# Shaping a minibinder for a zinc-ribbon protein

How can a small helical protein cover exposed aromatic rings while also satisfying arginines and backbone groups that would otherwise bond to water? That was the problem posed by this site on a zinc-ribbon domain containing protein from the Terrabacteria group.

Target sequence: MSFEDKNLTCRECSQTFVWTAGEQAFYAEKGLVNVPSRCPQCRASRRANGNSSNSSANAPRANRNENRVQHPVTCASCGKETTVPFVPKYDRPVYCSDCFDQQRAGLAR

Starting 88-residue minibinder: NLLLPRLRMRRLMYRLEFDLFNFVENGGDSAREFKDVIDFTFRDYDSMAADILYDQVLNAVDEVVEENPGYSMQDLYDAAMRVVRLFQ

The predicted pose of the binder on its target:
Amino acid sequence: MSFEDKNLTCRECSQTFVWTAGEQAFYAEKGLVNVPSRCPQCRASRRANGNSSNSSANAPRANRNENRVQHPVTCASCGKETTVPFVPKYDRPVYCSDCFDQQRAGLAR
Amino acid sequence: NLLLPRLRMRRLMYRLEFDLFNFVENGGDSAREFKDVIDFTFRDYDSMAADILYDQVLNAVDEVVEENPGYSMQDLYDAAMRVVRLFQ
Repeated sequence: MSFEDKNLTCRECSQTFVWTAGEQAFYAEKGLVNVPSRCPQCRASRRANGNSSNSSANAPRANRNENRVQHPVTCASCGKETTVPFVPKYDRPVYCSDCFDQQRAGLAR
Repeated sequence: NLLLPRLRMRRLMYRLEFDLFNFVENGGDSAREFKDVIDFTFRDYDSMAADILYDQVLNAVDEVVEENPGYSMQDLYDAAMRVVRLFQ
């Protein structure tokens, strides 16, 4: 099966962008059935928005300052310290990577 | 140096799974905040594979929100991880 370049419409900015034949081959290799929803420019802009974007200057969230959004928390299972990239609720559990790995191994079907 | 990009992709996928798991376990209840965690995780990754994974994960989450008005954060997590597994 051969691929040809296709024009798609970005759901964020409504601009037309090209989904190249080479990209389509990568999608097929990975078994990705959904076409890209965002143009490369909007993906890059969205990814950068949380680090140094000026568009969130009036954001109501407490952590709208530049940069590190790592919050220290204590693992509910073993007591080891870890971090999460969101404001934690201190009456709900967080797990460190070691306990997360054990839980995945135990629940992995 | 083919091993280094694969290691970076594995670290990215692991961190995504770990942080989203904890968001849900910690009682996160907002699709916007769920996607903020995704955005933060991908902030330093700009390879083609990472860029495609990012869009596809966001797309999968958006699809659940749009098509299932009673969605749970677990539904979002499951949708995101179905995409991640295709890259593993």

All structures and binding effects here were computed, not measured, and may be mistaken.

Each design was made from and compared with the reference, meaning the best sequence up to that point. Target residues are always labelled as such, and all others belong to the binder.

## 1. E17A/D55N

E17 in helix 1 touched target F100 and paired with target R104. D55 in helix 3 formed a salt bridge with target R38 and hydrogen-bonded to the backbone of target S37 and R38. With both replaced, predicted binding was weaker. The salt bridges and backbone bonds disappeared, a likely cost that could not be assigned to either mutation alone.

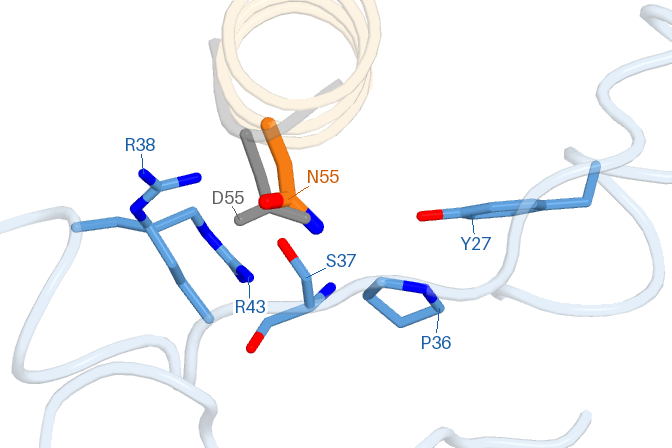
D55N beside target S37, R38 and R43, with the old side chain gray, the new one orange and target residues blue. In every panel, a dashed line is a polar contact in that particular model; some don't hold up in repeat predictions, and the text doesn't count them.

## 2. F18Y

F18 in helix 1 lay against target Y95, C96, S97 and F100. Adding a hydroxyl improved predicted binding, and this design became the reference. Tyrosine kept those contacts and hydrogen-bonded to target T82 and the backbone of target Y95. It probably helped by reaching polar partners without sacrificing the ring's fit.

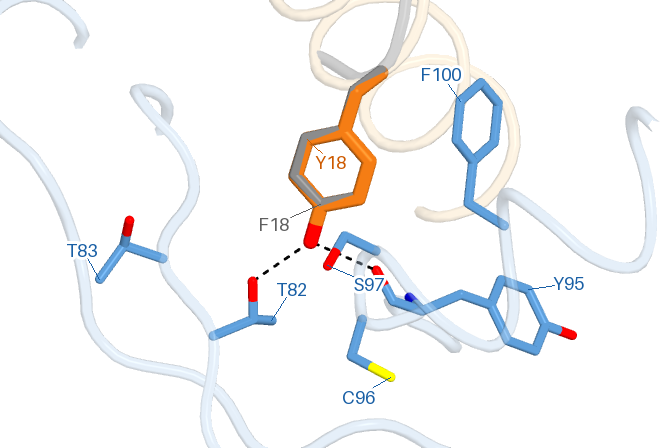
F18Y among target T82, Y95, C96, S97 and F100.

## 3. D19E

D19 in helix 1 rested on target P85. Lengthening it lowered predicted affinity. Glutamate still touched the proline, but Y18 lost its bond to target T82 and R15 its bond to the backbone of target T83. The extra methylene may have unsettled its neighbors.

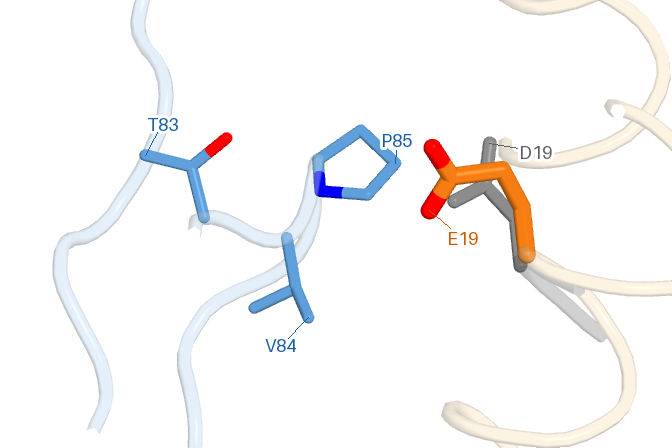
D19E near target T83, V84 and P85.

## 4. S30K/I52L

Loop residue S30 had no lasting target contact, while I52 in helix 3 sat against target F26 and Y27. The pair was predicted to bind worse. K30 found no partner and L52 met the same rings, so the contacts offered no clear explanation.

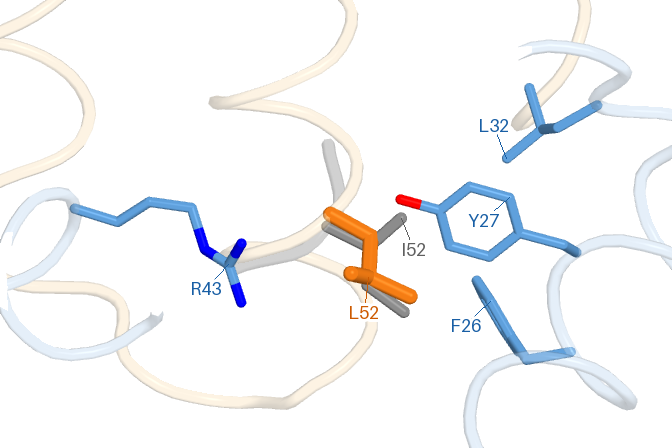
I52L beside target F26, Y27 and L32.

## 5. G28S/D55Q

G28, in a loop, grazed target K89, and D55 engaged target R38 and the nearby backbone. Predicted binding was reduced. S28 remained peripheral, while Q55 hydrogen-bonded to target Y27 and S37 but lacked the salt bridge. As with D55N, a neutral amide seemed a poor substitute for the acid, though neither was tested alone.

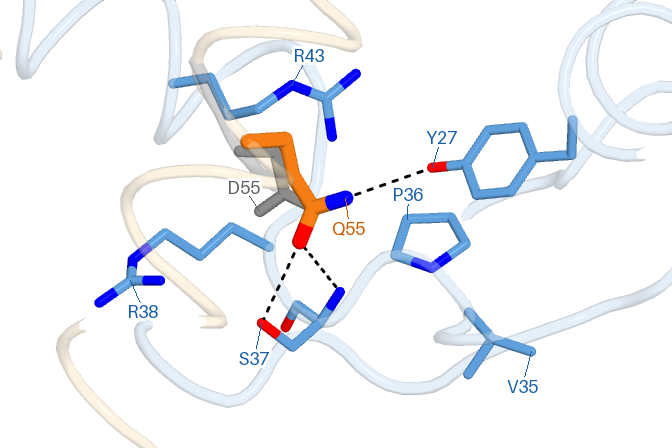
D55Q among target Y27, S37, R38 and R43.

## 6. D39I

D39 in helix 2 formed a salt bridge with target R46. With isoleucine there, predicted affinity fell. I39 still touched the arginine but could not balance its charge, which probably accounted for the loss.

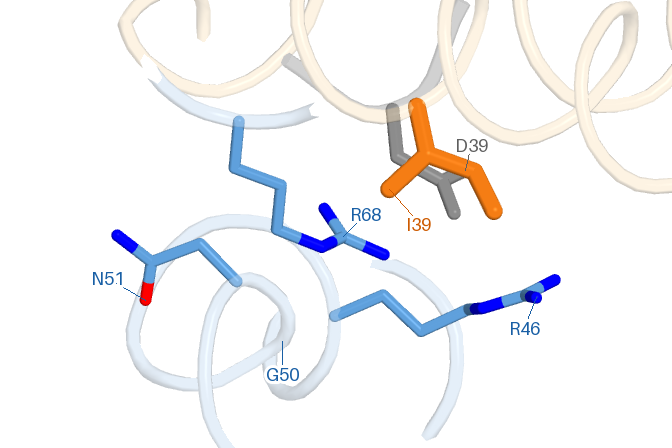
D39I near target R46, G50 and R68.

## 7. L58T

L58 in helix 3 nestled against target R38 and R46. Threonine gave weaker predicted binding. It scarcely reached either arginine, and salt bridges from D39 to target R46 and from D62 to target R11 vanished. Arginine has a hydrocarbon stem, and leucine may have steadied the charged network by supporting those stems.

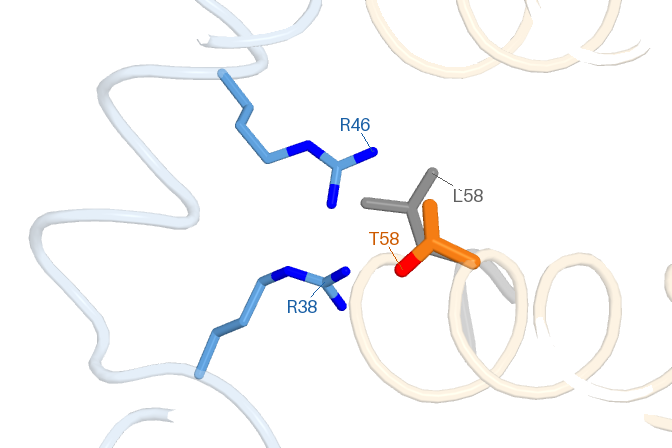
L58T beside target R38 and R46.

## 8. F21Y/E66D

F21 in helix 1 contacted target Y95 and F100, while E66 in helix 3 paired with target R11. This design was predicted to bind worse. Y21 kept its ring contacts and added a hydrogen bond to target Q103, but the shorter D66 lost the salt bridge. Lost reach was a plausible cause, although the hydroxyl's own effect remained unknown.

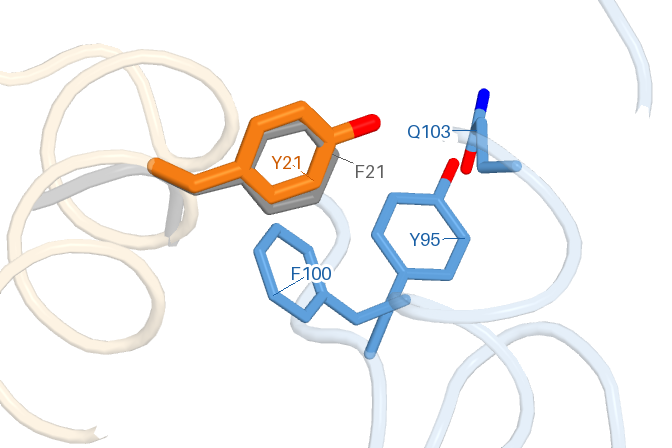
F21Y with target Y95, F100 and Q103.

## 9. I52L

I52, adjoining target F26 and Y27, was now mutated alone. Predicted affinity fell. Leucine retained both partners, while Y54 lost a bond to the backbone of target R47. Together with design 4, this suggested that isoleucine's branching fitted better, even at identical size.

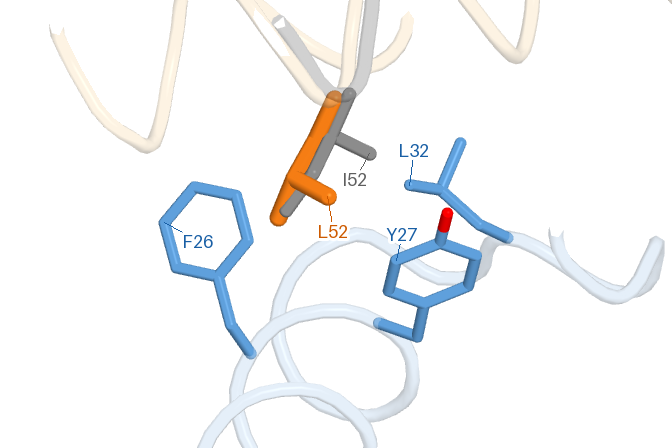
I52L against target F26, Y27 and L32.

## 10. R32L/Y54D

R32 in helix 2 only brushed target N63, whereas Y54 in helix 3 lay across target R43, R46 and R47. Predicted binding was weaker. Both new side chains made only glancing contact, although D36 gained a salt bridge with target R64. Losing the broad ring may have outweighed any attraction between an acid and the arginines.

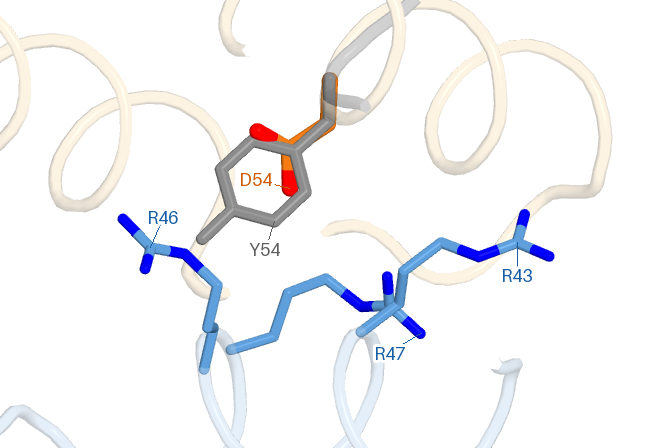
Y54D facing target R43, R46 and R47.

## 11. D39Y

D39, the charge partner of target R46, was exchanged for an aromatic residue. Predicted binding was reduced. Y39 reached target R47, G50 and R68 and made new hydrogen bonds, but the salt bridge was gone. Both replacements at this position thus pointed to the value of the charge pair.

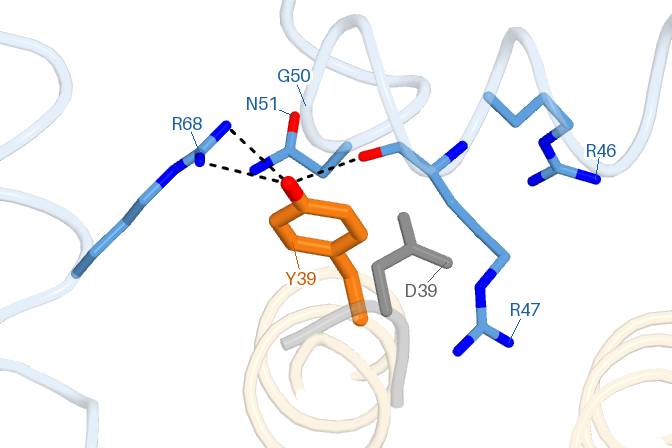
D39Y among target R46, R47, G50 and R68.

## 12. Y45F

Loop residue Y45 hydrogen-bonded through its backbone to target R47. Removing its hydroxyl lowered predicted affinity. F45 lost that bond and only skimmed the arginine. Since the bond had come from the backbone, the effect was presumably indirect, perhaps through loop shape.

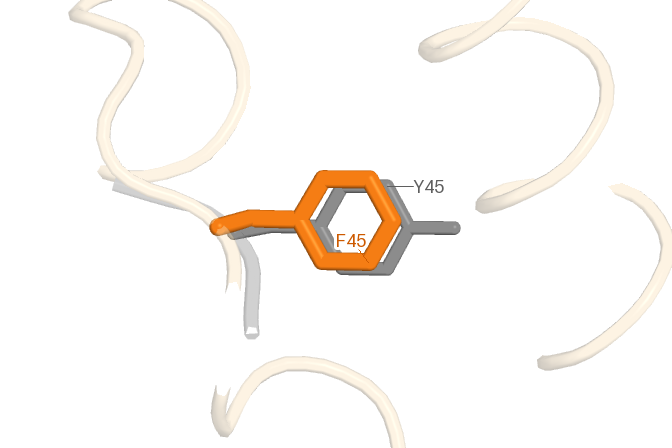
Y45F, with no target residue near enough to be drawn.

## 13. D46Q/D51E

Loop residue D46 lightly touched target R47. D51 in helix 3 leaned on target R43 and formed salt bridges with target R43 and R47. Predicted binding came out weaker. Q46 had no steady partner, and E51 kept the bridges but lost the close packing. Y54 also lost contacts, hinting that the longer acid disturbed the local fit, though D46Q could have contributed.

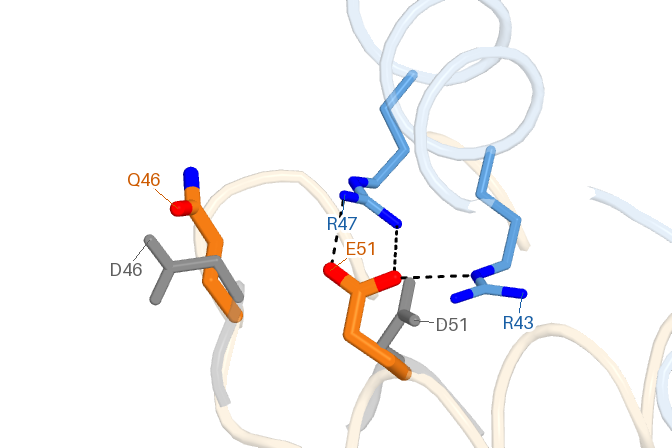
D46Q and D51E near target R43 and R47.

## 14. M48F/D51S

M48 in helix 3 touched target F26, while D51 bridged target R43 and R47. Predicted affinity rose, and both mutations joined F18Y in the reference. F48 contacted target E23 as well as target F26, and S51 traded the salt bridges for a hydrogen bond to target R43. Broader ring contact, a less crowded position 51, or both may have helped.

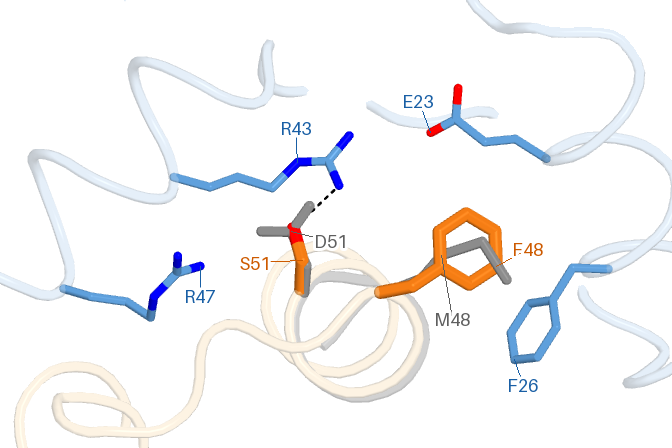
M48F and D51S with target E23, F26, R43 and R47.

## 15. N26D

N26, at the end of helix 1, was tucked against target F86, P88, K89 and V94, and hydrogen-bonded to the backbone of target K89, R92 and P93. With aspartate, predicted binding was far weaker. The binder could not be placed reliably, so its new contacts were unknown. Aspartate lacks asparagine's donor group, and probably put an unsatisfied charge against backbone carbonyls.

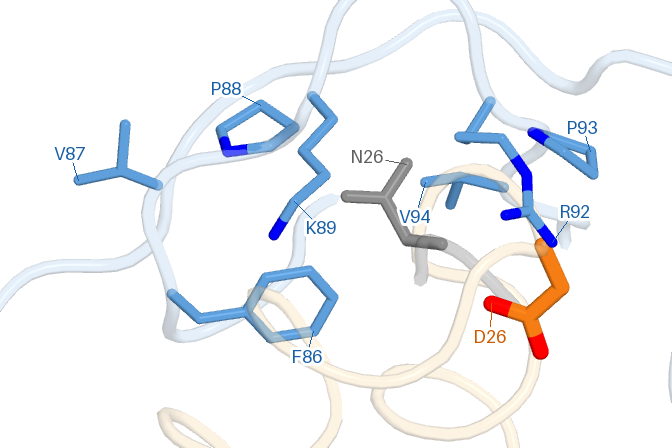
N26D laid onto the earlier design's pose, near target F86, K89, R92 and P93.

## 16. N22W/N59K

N22 in helix 1 touched target V84, F86 and V94 and bonded to the backbone of target Y95. N59 in helix 3 hydrogen-bonded to target S37 and R38. Predicted affinity fell sharply. The binder shifted, W22 lost the backbone bond, and Y14 left target F100 and D101, while K59 contacted target N34, V35 and S37. Tryptophan's bulk was a likely cause, but was not tested separately.

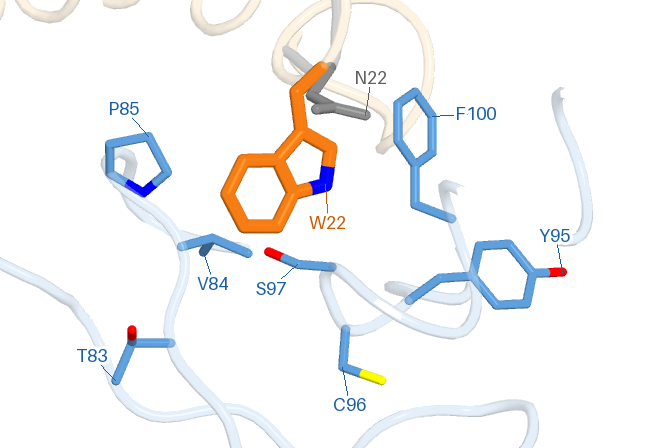
N22W near target V84, Y95 and F100, with the old binder laid onto the new pose.

## 17. D19F/E25I

In helix 1, D19 touched target P85 and E25 touched target Y95. Predicted binding was essentially unchanged, and the reference was kept. Both replacements held their partners, and I25 also reached target P93, but R15 lost hydrogen bonds to target Q70 and T83. Gains and losses may have cancelled.

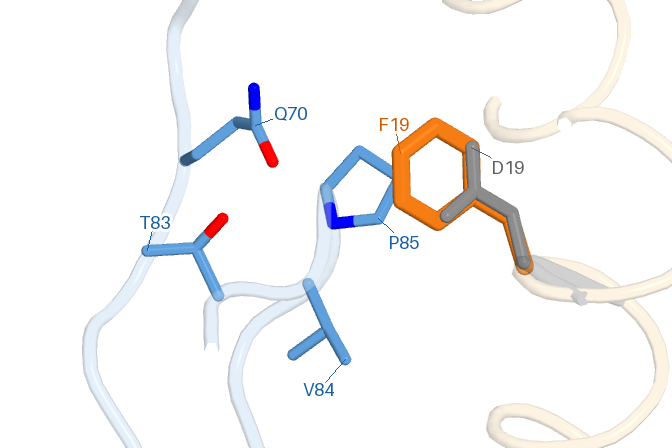
D19F beside target Q70, T83 and P85.

## 18. F21L/Y77W

F21 lay against target Y95 and F100, while Y77 in helix 4 made no persistent target contact. The variant was predicted to bind far worse. Neither new residue engaged the target steadily, and E25 lost contact with target Y95. Losing the F21 ring was the simplest explanation, although W77 might have affected the binder's fold.

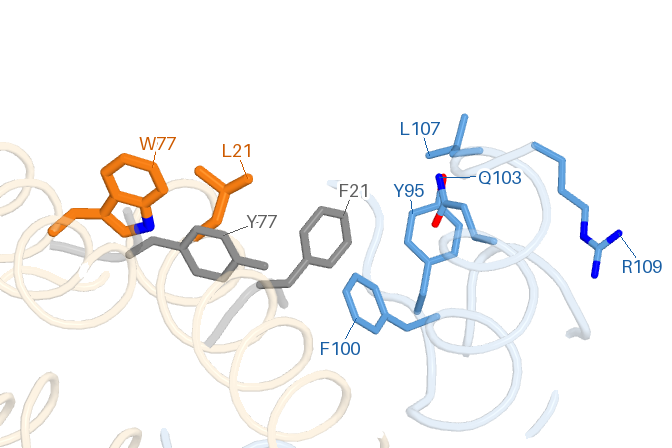
F21L and Y77W, with target Y95, F100 and Q103.

## What the predictions favored

The best design was number 14, carrying F18Y/M48F/D51S. It was predicted to bind far better than the start, with a confidently modelled interface.

Final sequence: NLLLPRLRMRRLMYRLEYDLFNFVENGGDSAREFKDVIDFTFRDYDSFAASILYDQVLNAVDEVVEENPGYSMQDLYDAAMRVVRLFQ

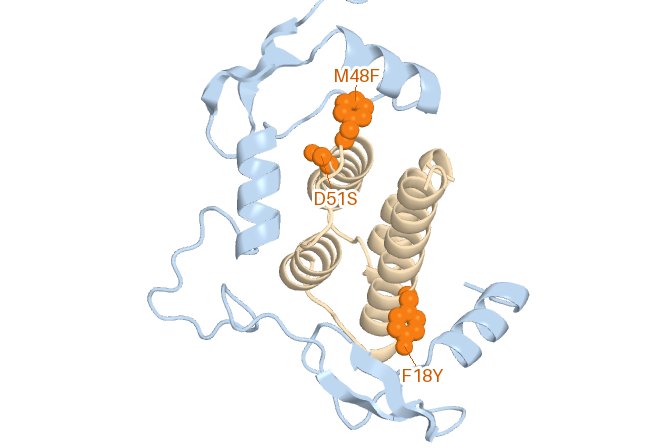
The final complex, with the target pale blue, the binder pale orange and side chains changed from the start as orange spheres.

On helix 1, the predictions favored aromatic rings at 18 and 21 against target Y95 and F100, with a hydroxyl at 18 to reach target T82. They also favored compact, neutral asparagines at 22 and 26 for bonding to the target backbone.

Facing the target's arginines, they favored acids at 39 and 55 and probably a long acid at 66, supported by tyrosine at 54, leucine at 58 and the loop tyrosine at 45. Around target F26, isoleucine suited 52, and phenylalanine at 48 helped when combined with serine at 51.

The changes most worth avoiding were a negative charge at 26 and, judging from paired mutations, bulk at 22 or loss of the ring at 21. Even conservative swaps such as D19E and I52L weakened predicted binding, so this site appeared to need the right side-chain shape as well as the right chemistry.